User: The target is large ribosomal subunit protein uL5 from the Parcubacteria group.

Target sequence: MQRNRLEKIVVSVGVGKMRQNQQFEEKILPVIIEELALITGQKAAPRGAKKSIAGFKSREGDIIGLTTTLRGKRMEDFLKRLVNISLPRVRDFRGIDLKHFDDRGNLTIGFREHTVFPEINAETSKANFGLQVTLVSDAKTKEEGVAFFRDLGLPIKSK

Starting minibinder: PDIEAIVDDLLELYENGKLNAENVKKVLEKHGVDMDDDVIEYILFELFLVGGGPYEITDEEFKKEVYPFMKELIENQ

Predicted complex (target, then binder):
């Protein structure tokens, strides 16, 4: 049986809605960048809007998202913290639902509060943002990916 | 556009593990809404925060969170 491997972890934050805050670029965005870098161990790449987006009250070039891709050792270290610390901190956690896997077996987890990550001190943090974590493996099917991530220690529901 | 119907279609994508950029765009086009890729990516981000985490969420809770978000996005286009 061929053994699967984890290829990358993509961590992203959408900030389009937060842009409605008048102090966003001067006070909020730098904190999100700093705290996301603490969580991931590397600096996220800002993503600018390609067009004005009226719903976000943003102009072309305004930052609407942050993303970073973890590979190698940083990826492995992040996965350990995710499984052993961050997921256990989630209140009422009952396991990862199978519907969160795509047809290739990749898994996306949304965290509404970045403070579940151990690098963030919830009492001193100056930001409140959610983040999305996508775990990408070399699996070819949903069943293969579910089995792989379950073997990695992710608490995945049976049904 | 019928925002409630859009939200119902998005919930169906989520429940069936088919929530991706292509399918969200198709749902919006079905209902006469054209949004660029940056907006589609942000919609996905919000949908995964609402439903894609380790939290238990009912269909009603999903729609309660998603409806105002989609309404604001669509009506401000």
């Amino acid at each position: 049986m061929q053994r699967n491997r984890l290829e990358k972890i993509v961590v992203s934050v959408g900030v389009g809605k937060m842009r409605q805050n008048q102090q966003f670029e001067e006070k909020i965005l730098p904190v999100i960048i700093e705290e996301l870098a603490l969580i991931t161990g590397q600096k996220a790449a800002p993503r600018g809007a390609k067009k004005s987006i009226a719903g976000f009250k943003s102009r072309e070039g305004d930052i609407i998202g942050l993303t970073t891709t973890l590979r190698g050792k940083r990826m492995e270290d992040f996965l350990k913290r995710l499984v052993n610390i961050s997921l256990p901190r989630v209140r009422d956690f009952r396991g990862i639902d199978l519907k969160h896997f795509d047809d290739r077996g990749n898994l996306t987890i949304g965290f509404r509060e970045h403070t579940v990550f151990p690098e963030i001190n919830a009492e001193t943090s100056k930001a409140n943002f959610g983040l999305q974590v996508t775990l990408v493996s070399d699996a070819k099917t949903k069943e293969e990916g579910v089995a792989f991530f379950r073997d990695l220690g992710l608490p995945i529901k049976s049904k | 556009p019928d925002i409630e119907a859009i939200v119902d279609d998005l919930l169906e994508l989520y429940e069936n593990g088919k929530l991706n950029a292509e399918n969200v765009k198709k749902v919006l086009e079905k209902h006469g809404v054209d949004m660029d890729d940056d907006v589609i990516e942000y919609i996905l981000f919000e949908l995964f925060l609402v439903g894609g985490g380790p939290y238990e969420i009912t269909d009603e809770e999903f729609k309660k969170e998603v409806y105002p978000f989609m309404k604001e996005l669509i009506e401000n286009q």

Reply: All structures and binding outcomes here are computed predictions, not experimental measurements.

User: Binder G53, in a loop, only grazes target H100 and G110. What does G53D do?

Reply: It is predicted to be deleterious. The mutant cannot be placed on the target with confidence, so its contacts offer no explanation. The loop may need glycine's small size or backbone freedom. The starting design remains the template, the design on which each substitution is made.

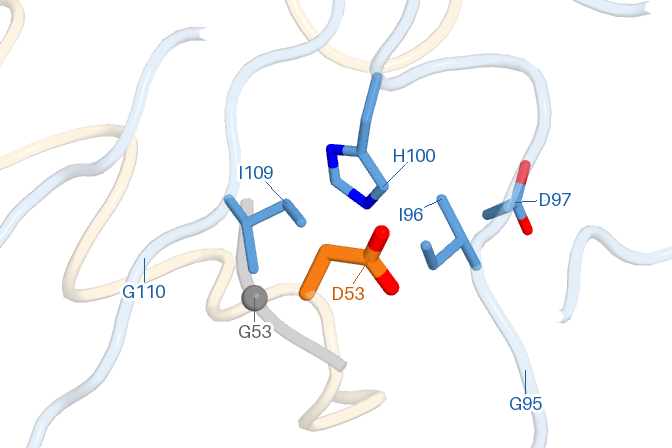
G53D beside target H100, I109 and G110, with the old residue gray, the new one orange and the target blue. Only one of the repeated predictions is pictured each time, with dashes for its possible hydrogen bonds; some don't hold up in repeat predictions, and the text doesn't count them.

User: What about N76M? This asparagine in binder helix 4 rests against target G55.

Reply: Predicted binding is essentially unchanged. Methionine also meets target G55, and binder L49 picks up target F111 and R112 without evident benefit. Either side chain seems adequate here, and the template keeps N76.

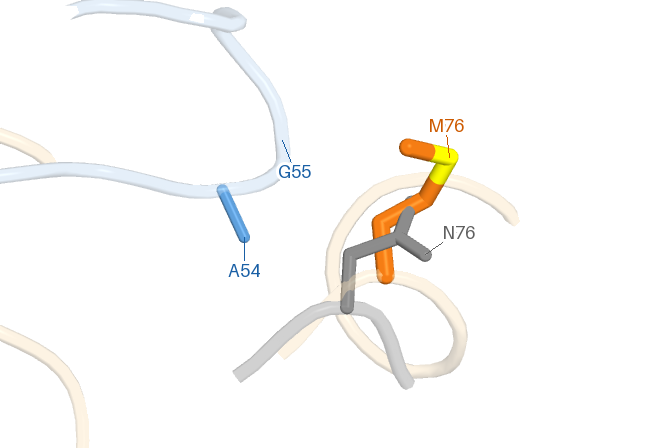
N76M with target A54 and G55.

User: Back at binder G53, with its faint contact to target H100 and G110, how does G53Y fare?

Reply: Computed binding goes down. Tyrosine reaches target R112, but binder P54 leaves target L87, and binder Y55 loses its hydrogen bond to the target R112 backbone. Since aspartate also hurts, a side chain here probably distorts the loop. G53 stays.

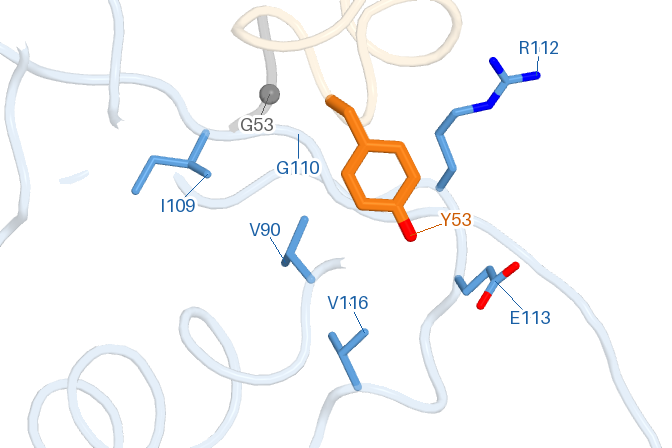
G53Y among target V90, G110 and R112.

User: Its neighbor G52 makes a backbone-to-backbone hydrogen bond with target G110. What happens with G52M?

Reply: This substitution is predicted to be neutral and is not kept. Methionine preserves that bond and touches target H100. Elsewhere, gains such as a salt bridge from binder E72 to target K17 may offset losses such as the hold of binder Y55 on target R112.

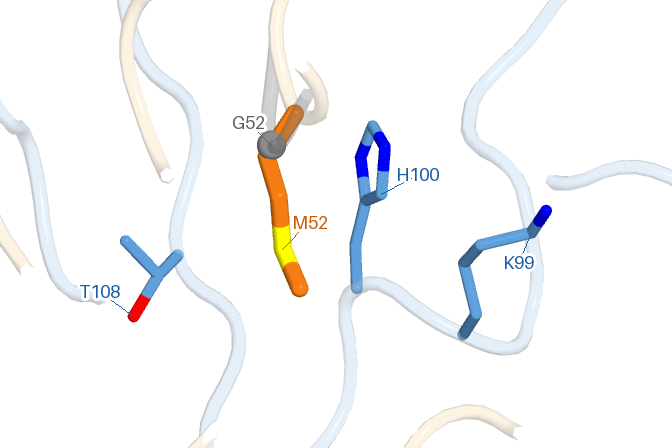
G52M near target K99, H100 and T108.

User: F45, in binder helix 3, lies against target V13, G14, L131 and Q132. What is the effect of F45N?

Reply: Predicted binding is reduced, and no reliable bound arrangement emerges. A small polar amide is probably a poor replacement for a ring covering these target strands. The template retains F45.

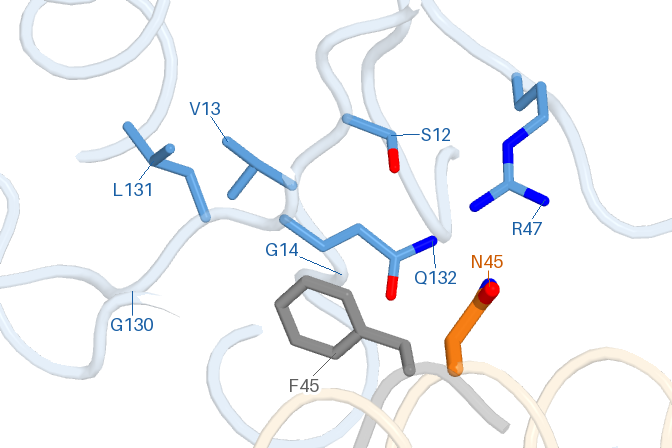
F45N with target V13, G14, L131 and Q132.

User: And F45R, putting a longer side chain in place of the ring on those same strands?

Reply: It is predicted to be deleterious, so F45 stays. Again the complex is too uncertain to read contacts from. Length apparently does not replace a nonpolar ring, and burying arginine's charge could be costly.

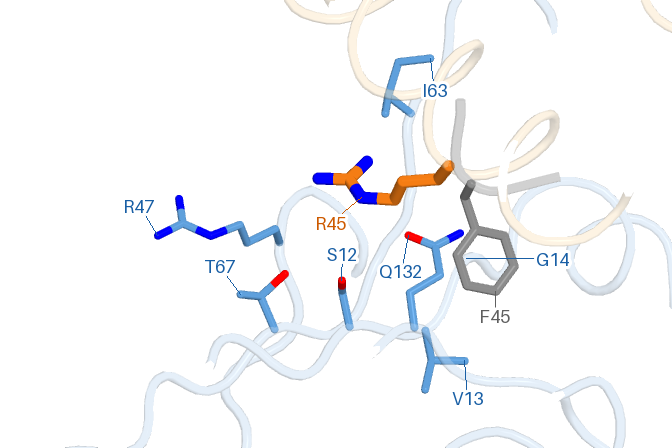
F45R with target V13, G14, R47 and Q132.

User: In binder helix 1, Y14 leans on target K99. How does Y14W compare?

Reply: Predicted binding is improved, and this mutant becomes the template. Tryptophan still meets target K99, where its broader ring may cover more of the lysine's hydrocarbon chain. Binder D38, L49 and E72 also gain contacts with target I53, F111 and K17, respectively, while binder N76 leaves target G55, so the benefit may not be purely local.

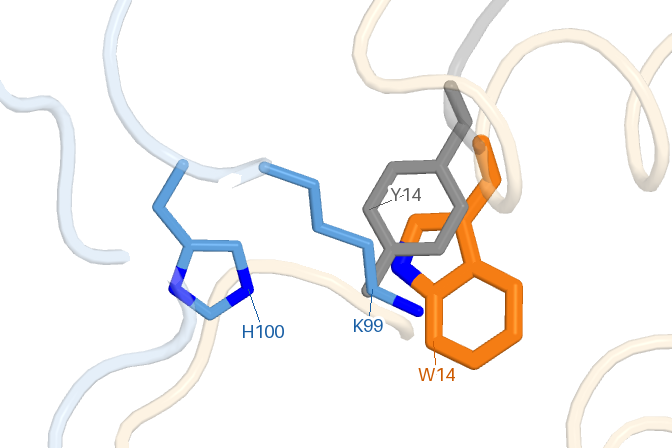
Y14W beside target K99 and H100.

User: Binder loop residue P54 nestles among target L87, V90, F93 and F111. What does P54L change?

Reply: Computed binding holds steady, and P54 stays. Leucine touches the same residues, suggesting that this hydrophobic patch accepts either nonpolar side chain. The binder backbone trades the hydrogen bond from G52 to target G110 for one from G53 to target H100.

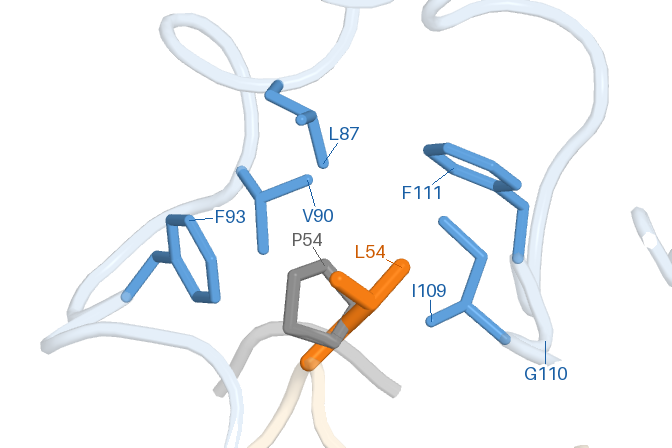
P54L among target L87, V90, F93 and F111.

User: What of G52H, at the glycine whose backbone bonds to target G110?

Reply: It is predicted to be beneficial and joins Y14W in the template. Histidine keeps that bond, rests on target H100 and hydrogen-bonds to the backbone of target T108. Methionine reaches H100 without benefit, so the T108 bond is the likelier reason. The gain comes although binder L49 and V50 lose their backbone hydrogen bonds to target R112.

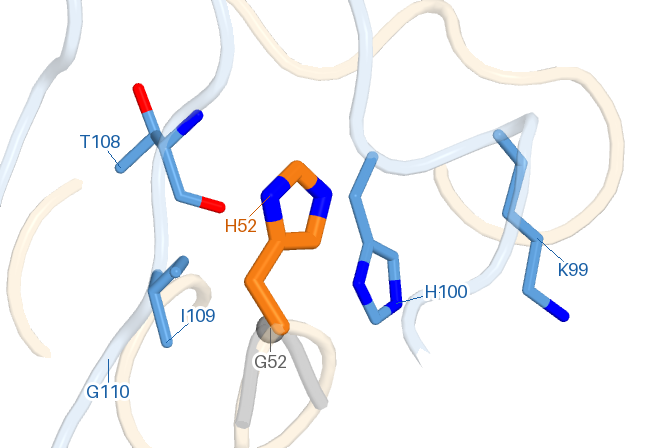
G52H with target H100, T108 and G110.

User: V50, in binder helix 3, has only marginal contact with target R112. How does V50Q do?

Reply: Computed binding goes down, so V50 is retained. Glutamine forms a hydrogen bond with target R112, but the salt bridge from binder E65 to that arginine disappears. The new bond may draw the arginine into a less favorable arrangement.

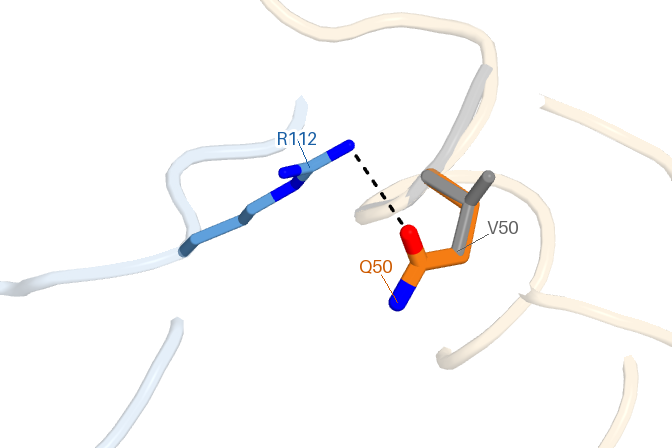
V50Q beside target R112.

User: In the current template, binder loop residue Y55 touches target V90. What follows from Y55E?

Reply: Computed binding goes up, and Y55E is carried forward. Glutamate still touches target V90, while binder E56 loses contact with target R94, so the contacts do not explain the gain. A negative charge may suit the neighborhood of target R91, although no salt bridge to it appears.

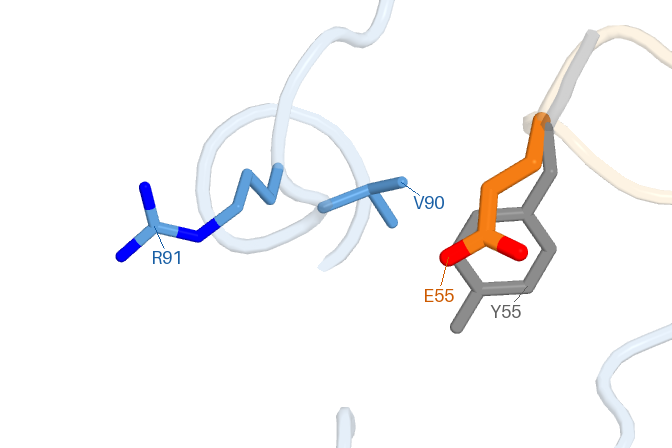
Y55E near target V90 and R91.

User: Binder F45 now covers target V13, G14, G130, L131 and Q132. What about F45V?

Reply: Predicted binding is sharply reduced, and the mutant is dropped. Valine reaches only target Q132, and the contacts of binder D36 and D38 rearrange around target K50 and K51. Being nonpolar seems insufficient without the reach and flat face of phenylalanine.

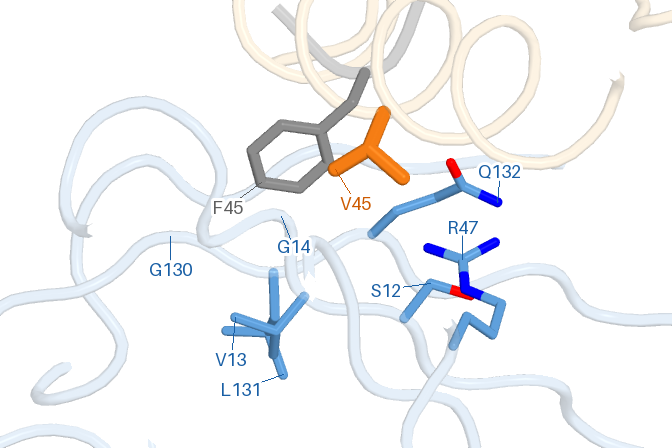
F45V with target V13, G14, G130, L131 and Q132.

User: E65, in binder helix 4, forms a salt bridge with target R112. What does E65S do?

Reply: It is predicted to be neutral, and the template keeps E65. Serine hardly reaches the arginine, so the bridge appears dispensable, perhaps because water competes for both charges. Its loss alone is therefore unlikely to explain the V50Q result.

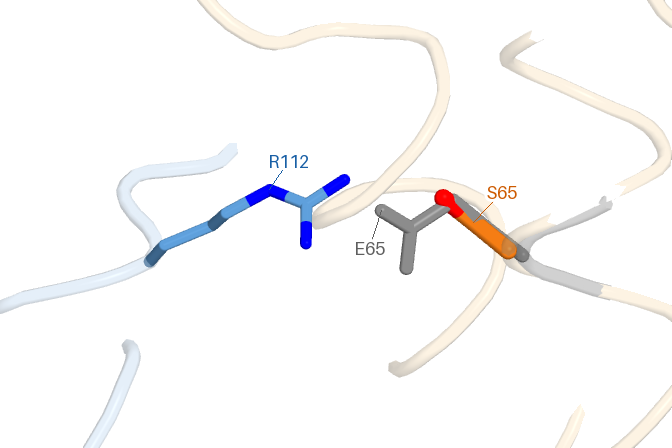
E65S with target R112.

User: Binder loop residue D36 lies against target K51 and pairs with its charge. How does D36Q turn out?

Reply: Predicted binding is about the same, so D36 stays. Glutamine gives up target K51 and instead hydrogen-bonds to the backbone of target S52. One polar interaction plausibly makes up for the other.

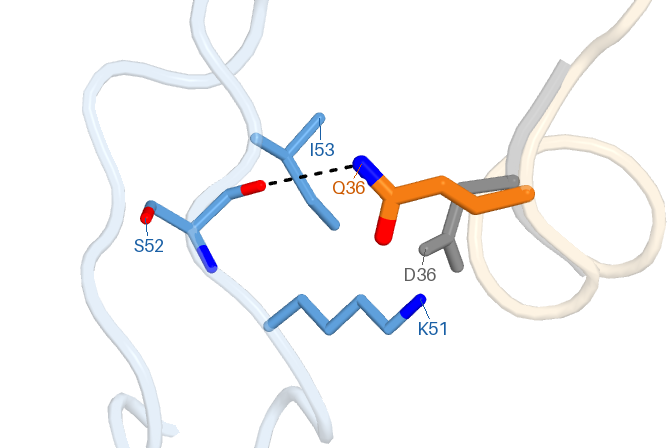
D36Q near target K51, S52 and I53.

User: Binder H52 touches target H100 and bonds to the backbones of target T108 and G110. What happens with H52S?

Reply: This is predicted to be strongly deleterious, and H52 remains. Serine keeps the target H100 and G110 interactions, and binder P54 regains target L87, but the bond to target T108 is gone. Serine is probably too short to make it. Of glycine, methionine, serine and histidine, only histidine forms that bond, which supports its importance.

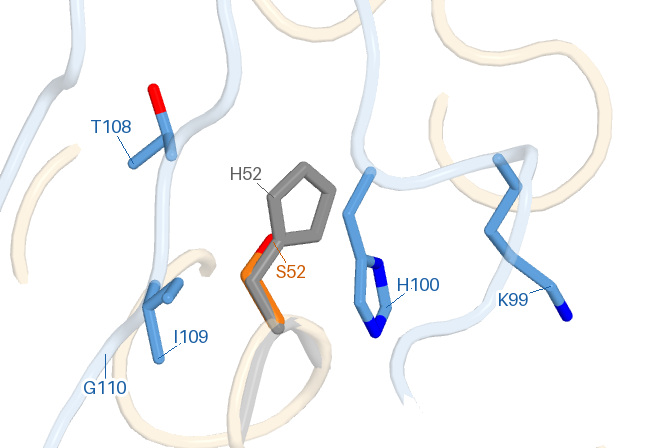
H52S with target H100, T108 and G110.

User: L49, in binder helix 3, sits against target G110, F111, G130 and L131. What is the result of L49Q?

Reply: Computed binding drops steeply, so the template keeps L49. Glutamine holds on to target G110 alone. It is similar to leucine in size, which points to its polar amide as a poor match for this hydrophobic surface.

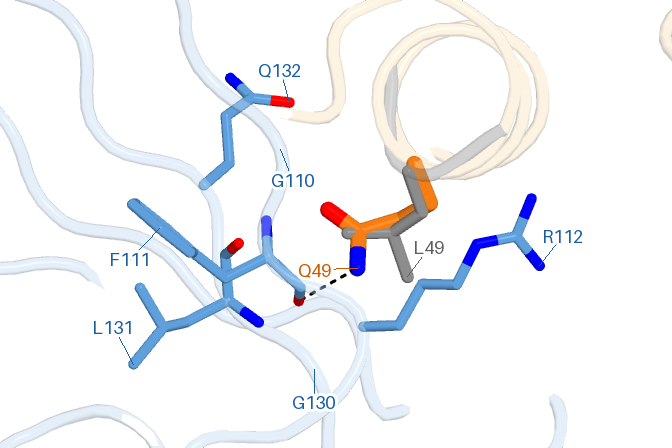
L49Q among target G110, F111, G130 and L131.

User: A5, in binder helix 1, has no consistent contact with the target. What about A5K?

Reply: Predicted binding is effectively unchanged, and the substitution is not adopted. Lysine finds no lasting partner on the target either, presumably because this position lies away from the interface.

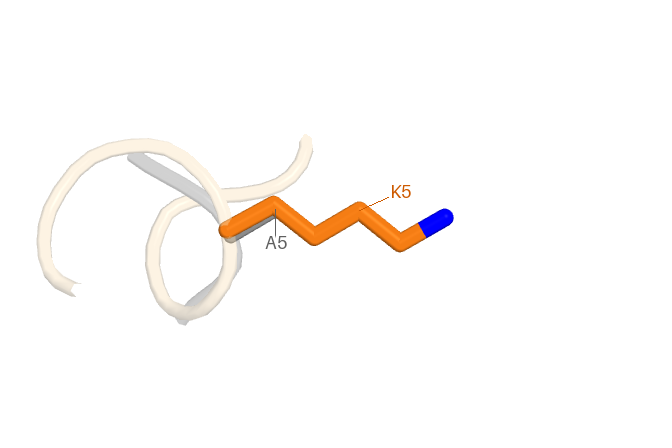
A5K, with no target residue close enough to be drawn.

User: How does F45N fare on the present template, where the ring spans target V13, G14, G130, L131 and Q132?

Reply: Predicted binding is greatly reduced, and F45 stays. Asparagine touches only target Q132, to which its backbone also hydrogen-bonds. Binder L49 gains contact with that glutamine, while binder E55 leaves target V90. The substitutions adopted elsewhere apparently cannot compensate for losing the ring.

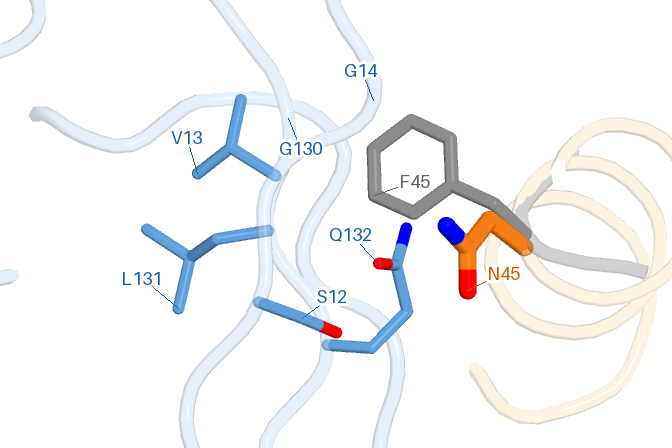
F45N with target V13, G14, G130, L131 and Q132.

User: Which design comes out best overall?

Reply: The template carrying Y14W, G52H and Y55E. Its predicted binding is much improved over the starting design, and its interface is modelled with confidence.

Final sequence: PDIEAIVDDLLELWENGKLNAENVKKVLEKHGVDMDDDVIEYILFELFLVGHGPEEITDEEFKKEVYPFMKELIENQ

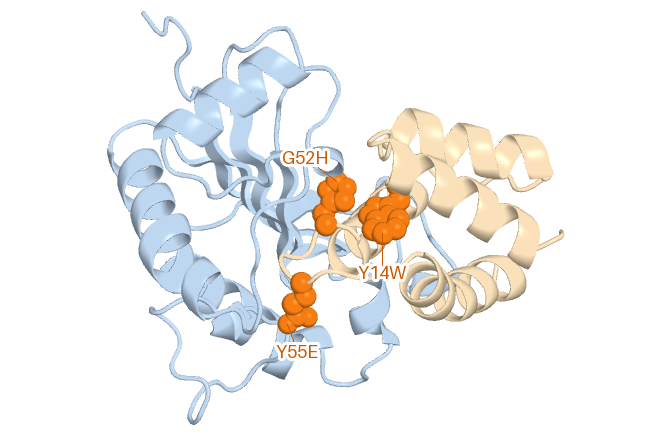
The whole final complex, with the target pale blue, the binder pale orange and the side chains from Y14W, G52H and Y55E as orange spheres.

User: What does this target want from a binder?

Reply: The predictions favor a hydrophobic center on binder helix 3, with the aromatic F45 over target V13, G14 and G130 to Q132, and the nonpolar L49 against target F111 and L131. In the following binder loop, they favor histidine at 52 to reach the target T108 backbone, glycine at 53, a nonpolar proline or leucine at 54, and glutamate over tyrosine at 55. At binder position 14, tryptophan is preferred to tyrosine against target K99.

Binder V39, Y42 and F48 extend the modelled packing, and binder K18, D38, E56 and E72 form salt bridges with target D103, R47, K157 and K17, respectively, though no mutant tests these positions. The salt bridges from binder D36 and E65 can each be given up with little predicted effect.

The predictions argue against smaller or charged residues at binder position 45, glutamine at 49 or 50, serine at 52, and acidic or bulky residues at 53. Above all, they favor keeping the hydrophobic center intact and the loop bonded to the target's backbone.